A leucine on a loop of the target, a DUF4352 domain-containing protein from Fluviicola, sits among four side chains of the starting nanobody. Every structure and effect described here comes from computational prediction, and none is confirmed by experiment.

Target sequence: MSKKNVLGKLTLFFVGIMFCMSTAFSQEKLPVESIKSDWVLFKEAKGIKFYAKQEVIETNDGRKPVSYAVVKLENTTNKEVKLLYNLEVHYNLGCNNCNPNSEARQLVTIAPNKSIEGKYTDGNTPLSVLLLNANLNNGWIPEYLMIGNLIIN

Starting binder, the first baseline: QVQLVESGGGLVQAGGSLRLSCAASGFISSSSAFWWYRQAPGKEREWVAAINNDSERAWYADSVKGRFTISRDNAKNTVYLQMNSLKPEDTAVYYCNVQKLGEGGDVYEYWGQGTQVTVSA

Folding the sequences together gives this model.
């Protein structure tokens, strides 16, 4: 292979990198292992960026700590956006918050060019979900977070 | 309030086959997984097989791998255990078990009453 092909490969690599990074943001099973203490972008749809981070919460009664995934939504459009979706946690054995009738499936409204963030203290909402409870017995292991049944208006 | 009813047990000669069924009543959702256990006389209850909520994954004890197949039909709320190449060592009461994940992270567990499988030499 000649040295000239190295320059062509660099060009294709740059285009390929941009392509791969774009596709990584368009379809998201977000692995639990990739959810850190800082915001991670994992989905974009109709001008809304979806970020997640993990919050670990110590209990004050001797129980093992629990972990939540919290979500930030960024509205990059000049219009008010309304969202309805399930914030799903998929375990090896099944999923939580995957029922279309989940009480945690609630309307989210985001003003133009604004963001909204969840808090673990809210419990299970579109912006916060229990990820790991150390008392989850019988081998239930969280594997990925997902946005299900998404409607954006 | 999940209730589980096993059926399909019986007497079979070694090398034969049986298919067990476990019919669940009550709500079974994408938050539920199923297990089969067995207990031979004088022995501890042992795990046999498991299946996740959508049948994409199944797990087996080493003693039954290649001979037993777990499956589920979510439309019928029923889980099955196909048992082939049966051995006298497979003689036991077989129990269906379901685990249901609650939204608060608690796991609820339900057991059937069992069905007898007897494998004659």
């Amino acid at each position: 292979m000649s040295k000239k092909n190295v320059l062509g490969k660099l060009t294709l690599f740059f285009v390929g990198i941009m392509f791969c990074m774009s596709t990584a943001f368009s379809q998201e099973k977000l692995p639990v292992e990739s959810i850190k203490s800082d915001w991670v972008l994992f989905k974009e749809a109709k001008g809304i960026k979806f970020y997640a981070k993990q919050e670990v919460i110590e209990t004050n009664d001797g129980r093992k700590p629990v972990s939540y995934a919290v979500v930030k939504l960024e509205n990059t459009t000049n219009k008010e956006v309304k969202l309805l979706y399930n914030l799903e946690v998929h375990y090896n054995l099944g999923c939580n918050n995957c029922n279309p009738n989940s009480e945690a499936r609630q309307l989210v409204t985001i003003a133009p060019n604004k963001s909204i963030e969840g808090k673990y203290t809210d419990g299970n909402t579109p912006l916060s979900v229990l990820l790991l409870n150390a008392n989850l017995n019988n081998g239930w292991i969280p594997e990925y977070l997902m946005i299900g049944n998404l409607i954006i208006n | 309030q999940v209730q589980l009813v096993e059926s399909g047990g019986g007497l079979v000669q070694a090398g034969g086959s049986l298919r067990l069924s476990c019919a669940a009543s009550g709500f079974i959702s994408s938050s539920s997984a199923f297990w089969w256990y067995r207990q031979a006389p004088g022995k501890e209850r042992e795990w046999v097989a498991a299946i996740n909520n959508d049948s994409e994954r199944a797990w087996y004890a080493d003693s039954v791998k290649g001979r037993f197949t777990i499956s589920r039909d979510n439309a019928k709320n029923t889980v099955y255990l196909q048992m082939n190449s049966l051995k006298p060592e497979d003689t036991a009461v077989y129990y269906c078990n379901v685990q249901k994940l609650g939204e608060g992270g608690d796991v609820y567990e339900y057991w059937g009453q069992g069905t007898q499988v007897t494998v004659s030499a």

Numbering runs sequentially along each chain, with no antibody scheme. The leucine is target L93, surrounded by binder A33, W35, N52 and W59. Binder R57 forms a salt bridge with target E143, while the CDR3 loop lies against target Y91 and W140.

## Mutant 1

N52T in CDR2 with G102S in CDR3 is predicted to diminish binding sharply. Binder N52 rests against target L93, while binder G102 has no stable partner. A branched threonine might fit poorly beside the leucine, but the mutant has no reliable placement to confirm this.

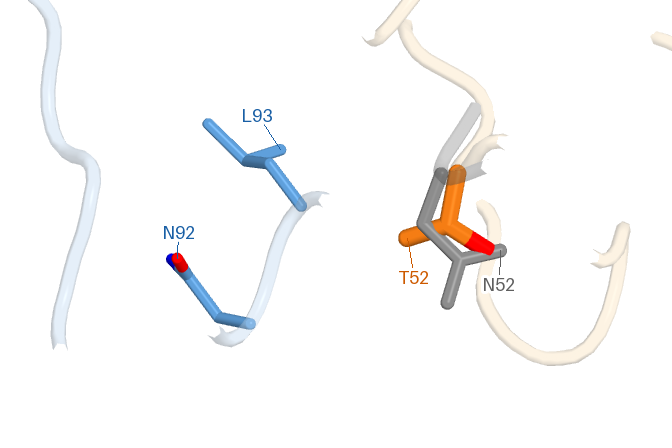
N52T overlaid on the baseline pose near target N92 and L93, with the old side chain gray, the new one orange and target residues blue. These views use one predicted model apiece and draw its polar contacts as dashes; the text counts only contacts that most of the models share.

## Mutant 2

Together, N53Y and G105V are predicted to boost binding. In CDR2, the tyrosine keeps the backbone hydrogen bond to target L93, adds a hydrogen bond to H90, and extends packing from G94 to H90, L93 and C95. In CDR3, where glycine only grazes target L130, valine meets Y91, L130, L131 and L136, and its backbone bonds to N133. Both plausibly help by burying more surface, and both enter the baseline.

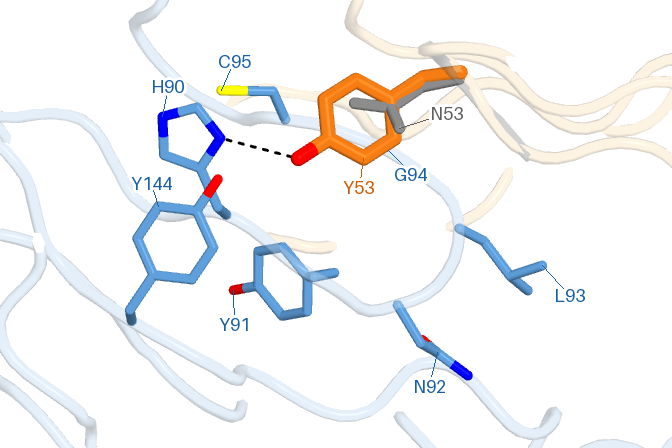
N53Y, with the old binder overlaid on the new pose, beside target H90, L93, G94 and C95.

## Mutant 3

Y53F with V107T greatly diminishes predicted binding, leaving no dependable pose. Phenylalanine lacks the hydroxyl that probably bonds to target H90, and threonine makes a CDR3 contact with target N138 and W140 more polar. Either could be responsible.

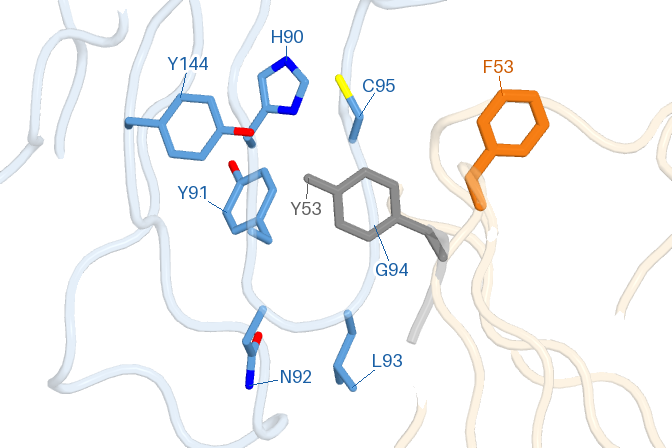
Y53F near target H90, L93 and Y144.

## Mutant 4

A58T in CDR2 and K100R in CDR3 are predicted to boost binding and join the baseline. Neither position steadily touches the target before or after, and binder R57 and V107 each lose a contact, so the interface does not explain the gain.

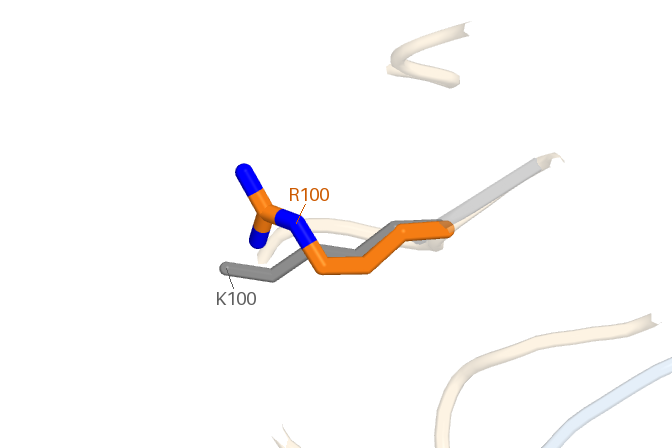
K100R, with no target residue close enough to draw.

## Mutant 5

Predicted binding diminishes with G102L and E103P. Leucine loses glycine's faint touch on target N96. The backbone of binder E103 hydrogen-bonds to target N96 and N124, whereas proline only brushes N124. Proline's rigid ring and missing amide hydrogen may be ill suited to a stretch that binds through its backbone.

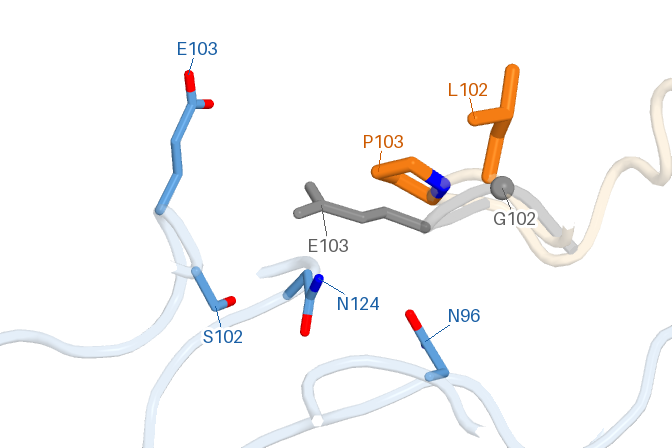
Binder E103P and G102L near the target's N96, S102, E103 and N124.

## Mutant 6

L101F plus G104V is predicted to diminish binding. Phenylalanine retains leucine's contacts with target Y91 and W140 and also reaches N96 and L130. However, binder positions 103 to 105 lose backbone hydrogen bonds to target N124 and N133, a cost the extra packing apparently cannot cover.

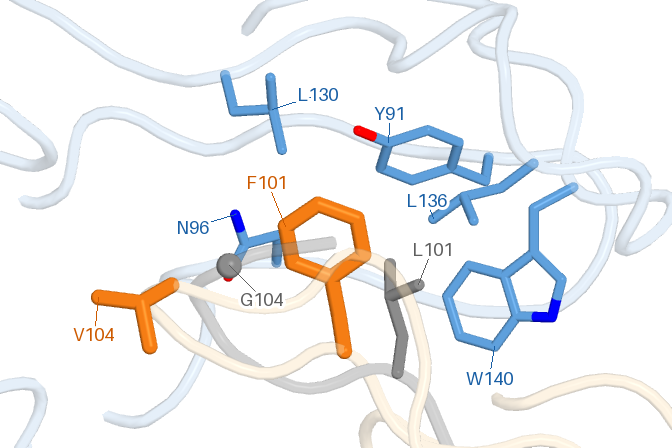
L101F and G104V among target Y91, N96, L130, L136 and W140.

## Mutant 7

Combining R57H with V105R is expected to diminish binding severely, and no credible complex emerges. Histidine is shorter and mostly neutral, a poor substitute in the salt bridge to target E143. The new arginine also brings charge to the hydrophobic patch of target Y91, L130 and L136.

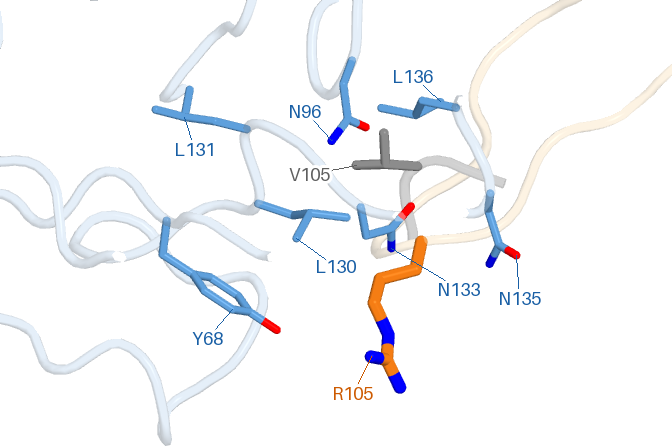
V105R near target L130, L131, N133 and L136.

## Mutant 8

With R57N and E103K, predicted binding diminishes steeply and the pose is unresolved. Asparagine offers no positive charge to target E143, a likely cost. Lysine reverses the charge of a binder residue whose backbone holds target N96 and N124, which may also matter.

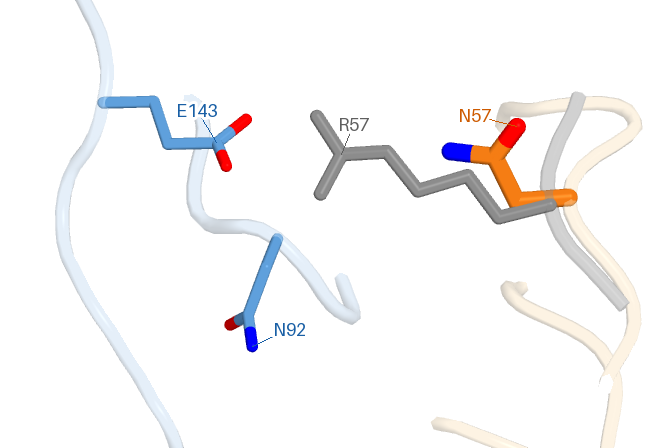
R57N overlaid on the baseline pose beside target N92 and E143.

## Mutant 9

S30V in CDR1 and R57F in CDR2 are predicted to diminish binding greatly. Phenylalanine cannot form the salt bridge to target E143, and a branched valine might disturb the backbone bond between binder S30 and target C95. Without a trustworthy pose, both remain inferences.

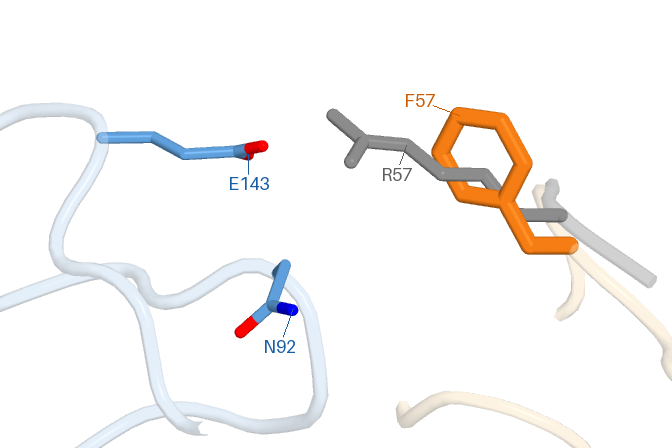
R57F beside target N92 and E143.

## Mutant 10

S32Q with Y53K strongly diminishes modelled binding, and the binder's placement is uncertain. Flexible lysine probably cannot replace a flat ring lying along target H90, L93, G94 and C95. Glutamine may crowd the spot where binder S32 skims target L93, G94 and W140.

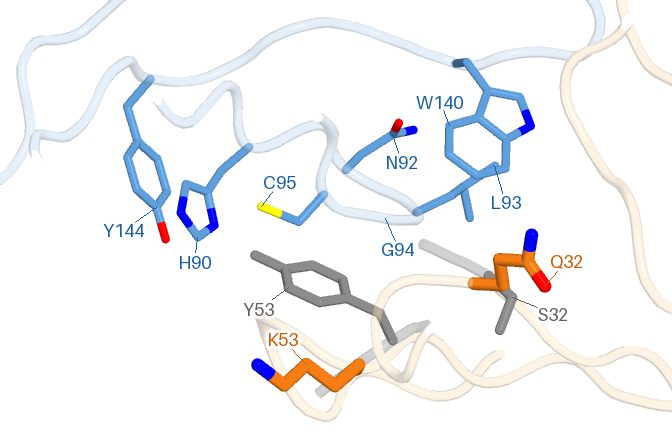
Y53K and S32Q overlaid on the baseline pose near target H90, L93, G94 and W140.

## Mutant 11

L101V and G104V are expected to diminish binding. The shorter side chain at binder 101 keeps target W140 but trades Y91 for N96. Binder 104 and 106 lose their hydrogen bonds to target N133, as does binder E103 to target N124. Mutant 6 shares G104V, suggesting that this turn needs glycine's flexibility, though the mutation never appears alone.

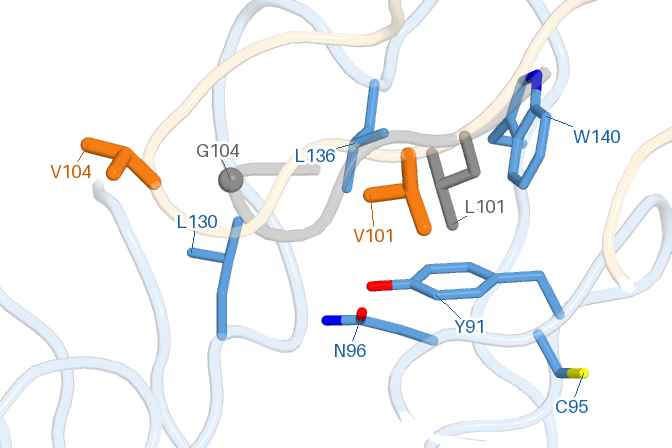
L101V and G104V near target Y91, N96, L130 and W140.

## Mutant 12

Pairing G102L with D106E diminishes predicted binding. Leucine again finds no stable partner, and the longer glutamate loses aspartate's hydrogen bond to target N133, merely grazing L136. The binder shifts, gaining some backbone bonds but drawing its N52 and W59 off target L93, which probably adds to the loss.

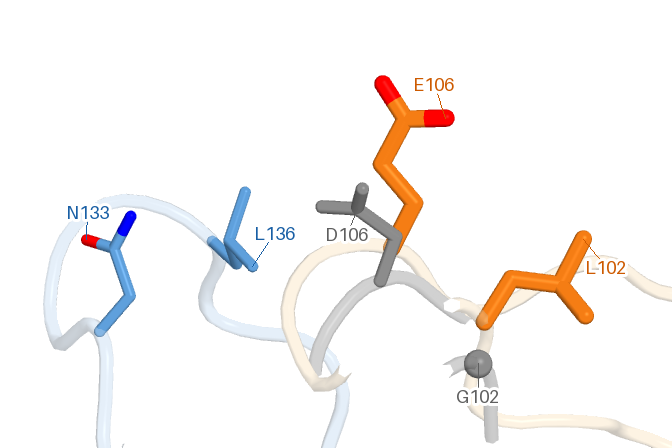
D106E and G102L with target N133 and L136.

## Mutant 13

Binding is predicted to diminish with V105D and D106Q. Aspartate gives up valine's packing against target Y91, L130 and L136, consistent with the cost of burying a charge. Both positions lose their bonds to target N133, and a new backbone bond to target N135 seems insufficient compensation.

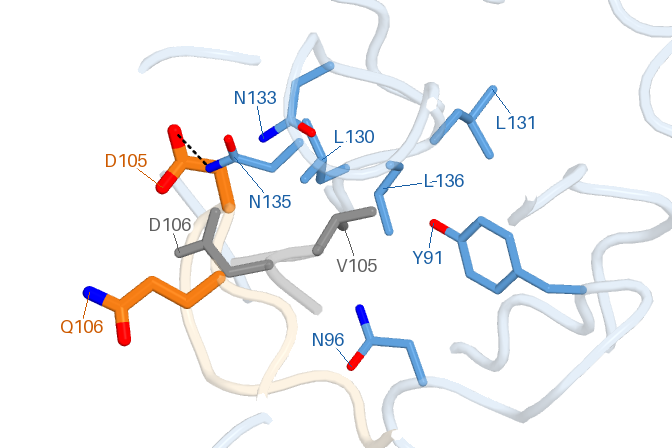
V105D and D106Q near target Y91, L130, N133, N135 and L136.

## Mutant 14

N52Q and R57K are predicted to diminish binding drastically, with no reliable pose. In the baseline, binder N52 touches target L93 and hydrogen-bonds to the backbone of N92, while binder R57 lies along target N92 and pairs with E143. The mutations preserve amide and charge, so length and shape appear to matter at one or both positions.

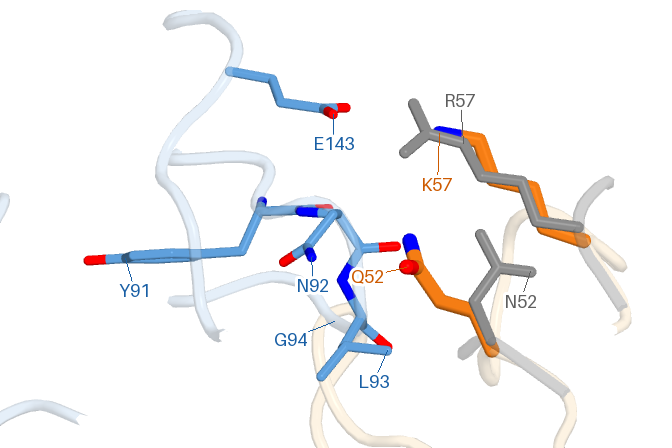
N52Q and R57K overlaid on the baseline pose near target N92, L93 and E143.

## Mutant 15

S29D with V107I boosts predicted binding and becomes the baseline. Isoleucine, one carbon larger than valine, keeps target W140 and reaches L136, plausibly filling out the hydrophobic contact. In CDR1, aspartate lightly touches target N99 where serine has no stable contact, while binder I28 loses its packing there. The two contributions cannot be separated.

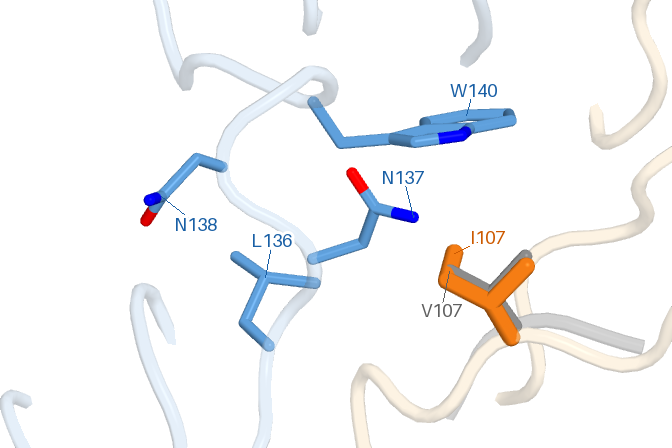
V107I beside target L136, N137, N138 and W140.

## Mutant 16

S31M and G102T are expected to diminish binding sharply. Binder S31 only brushes target C95 and W140, and binder G102 likewise target N96. Larger side chains may crowd these spots or reshape the loops, but no dependable pose shows which.

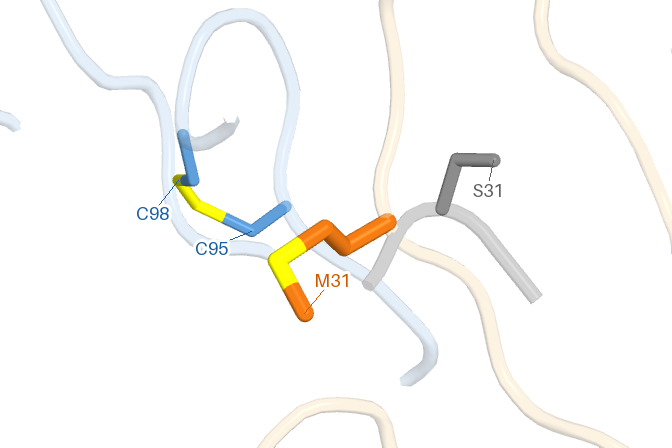
S31M near target C95 and C98.

## What the predictions favor

The best design is mutant 15, carrying S29D, N53Y, A58T, K100R, G105V and V107I. It is predicted to bind far better than the start, with moderate confidence in the modelled interface.

Final sequence: QVQLVESGGGLVQAGGSLRLSCAASGFIDSSSAFWWYRQAPGKEREWVAAINYDSERTWYADSVKGRFTISRDNAKNTVYLQMNSLKPEDTAVYYCNVQRLGEGVDIYEYWGQGTQVTVSA

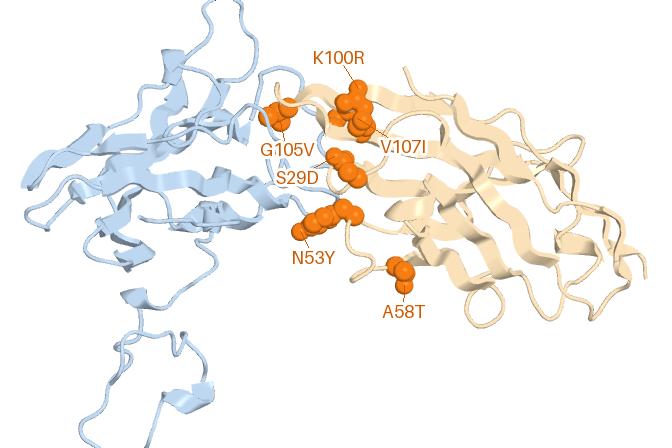
The final complex, with the target pale blue, the binder pale orange and side chains that differ from the start as orange spheres.

Because mutations come in pairs, preferences at single positions are inferred. The predictions favor enclosing target L93 with binder A33, W35, N52 and W59, supported by a backbone bond from binder S30 to target C95. CDR2 does best with tyrosine at 53 for target H90 and arginine at 57 for target E143.

In CDR3, they favor aliphatic side chains at binder 101, 105 and 107 against target Y91, L130, L136 and W140. Binder Q99 hydrogen-bonds to target W140, and glycines at binder 102 and 104 probably let the backbone reach target N96 and N133. The changes to avoid in the binder are charge at 105, side chains replacing those glycines, and even conservative substitutions of N52, Y53 or R57.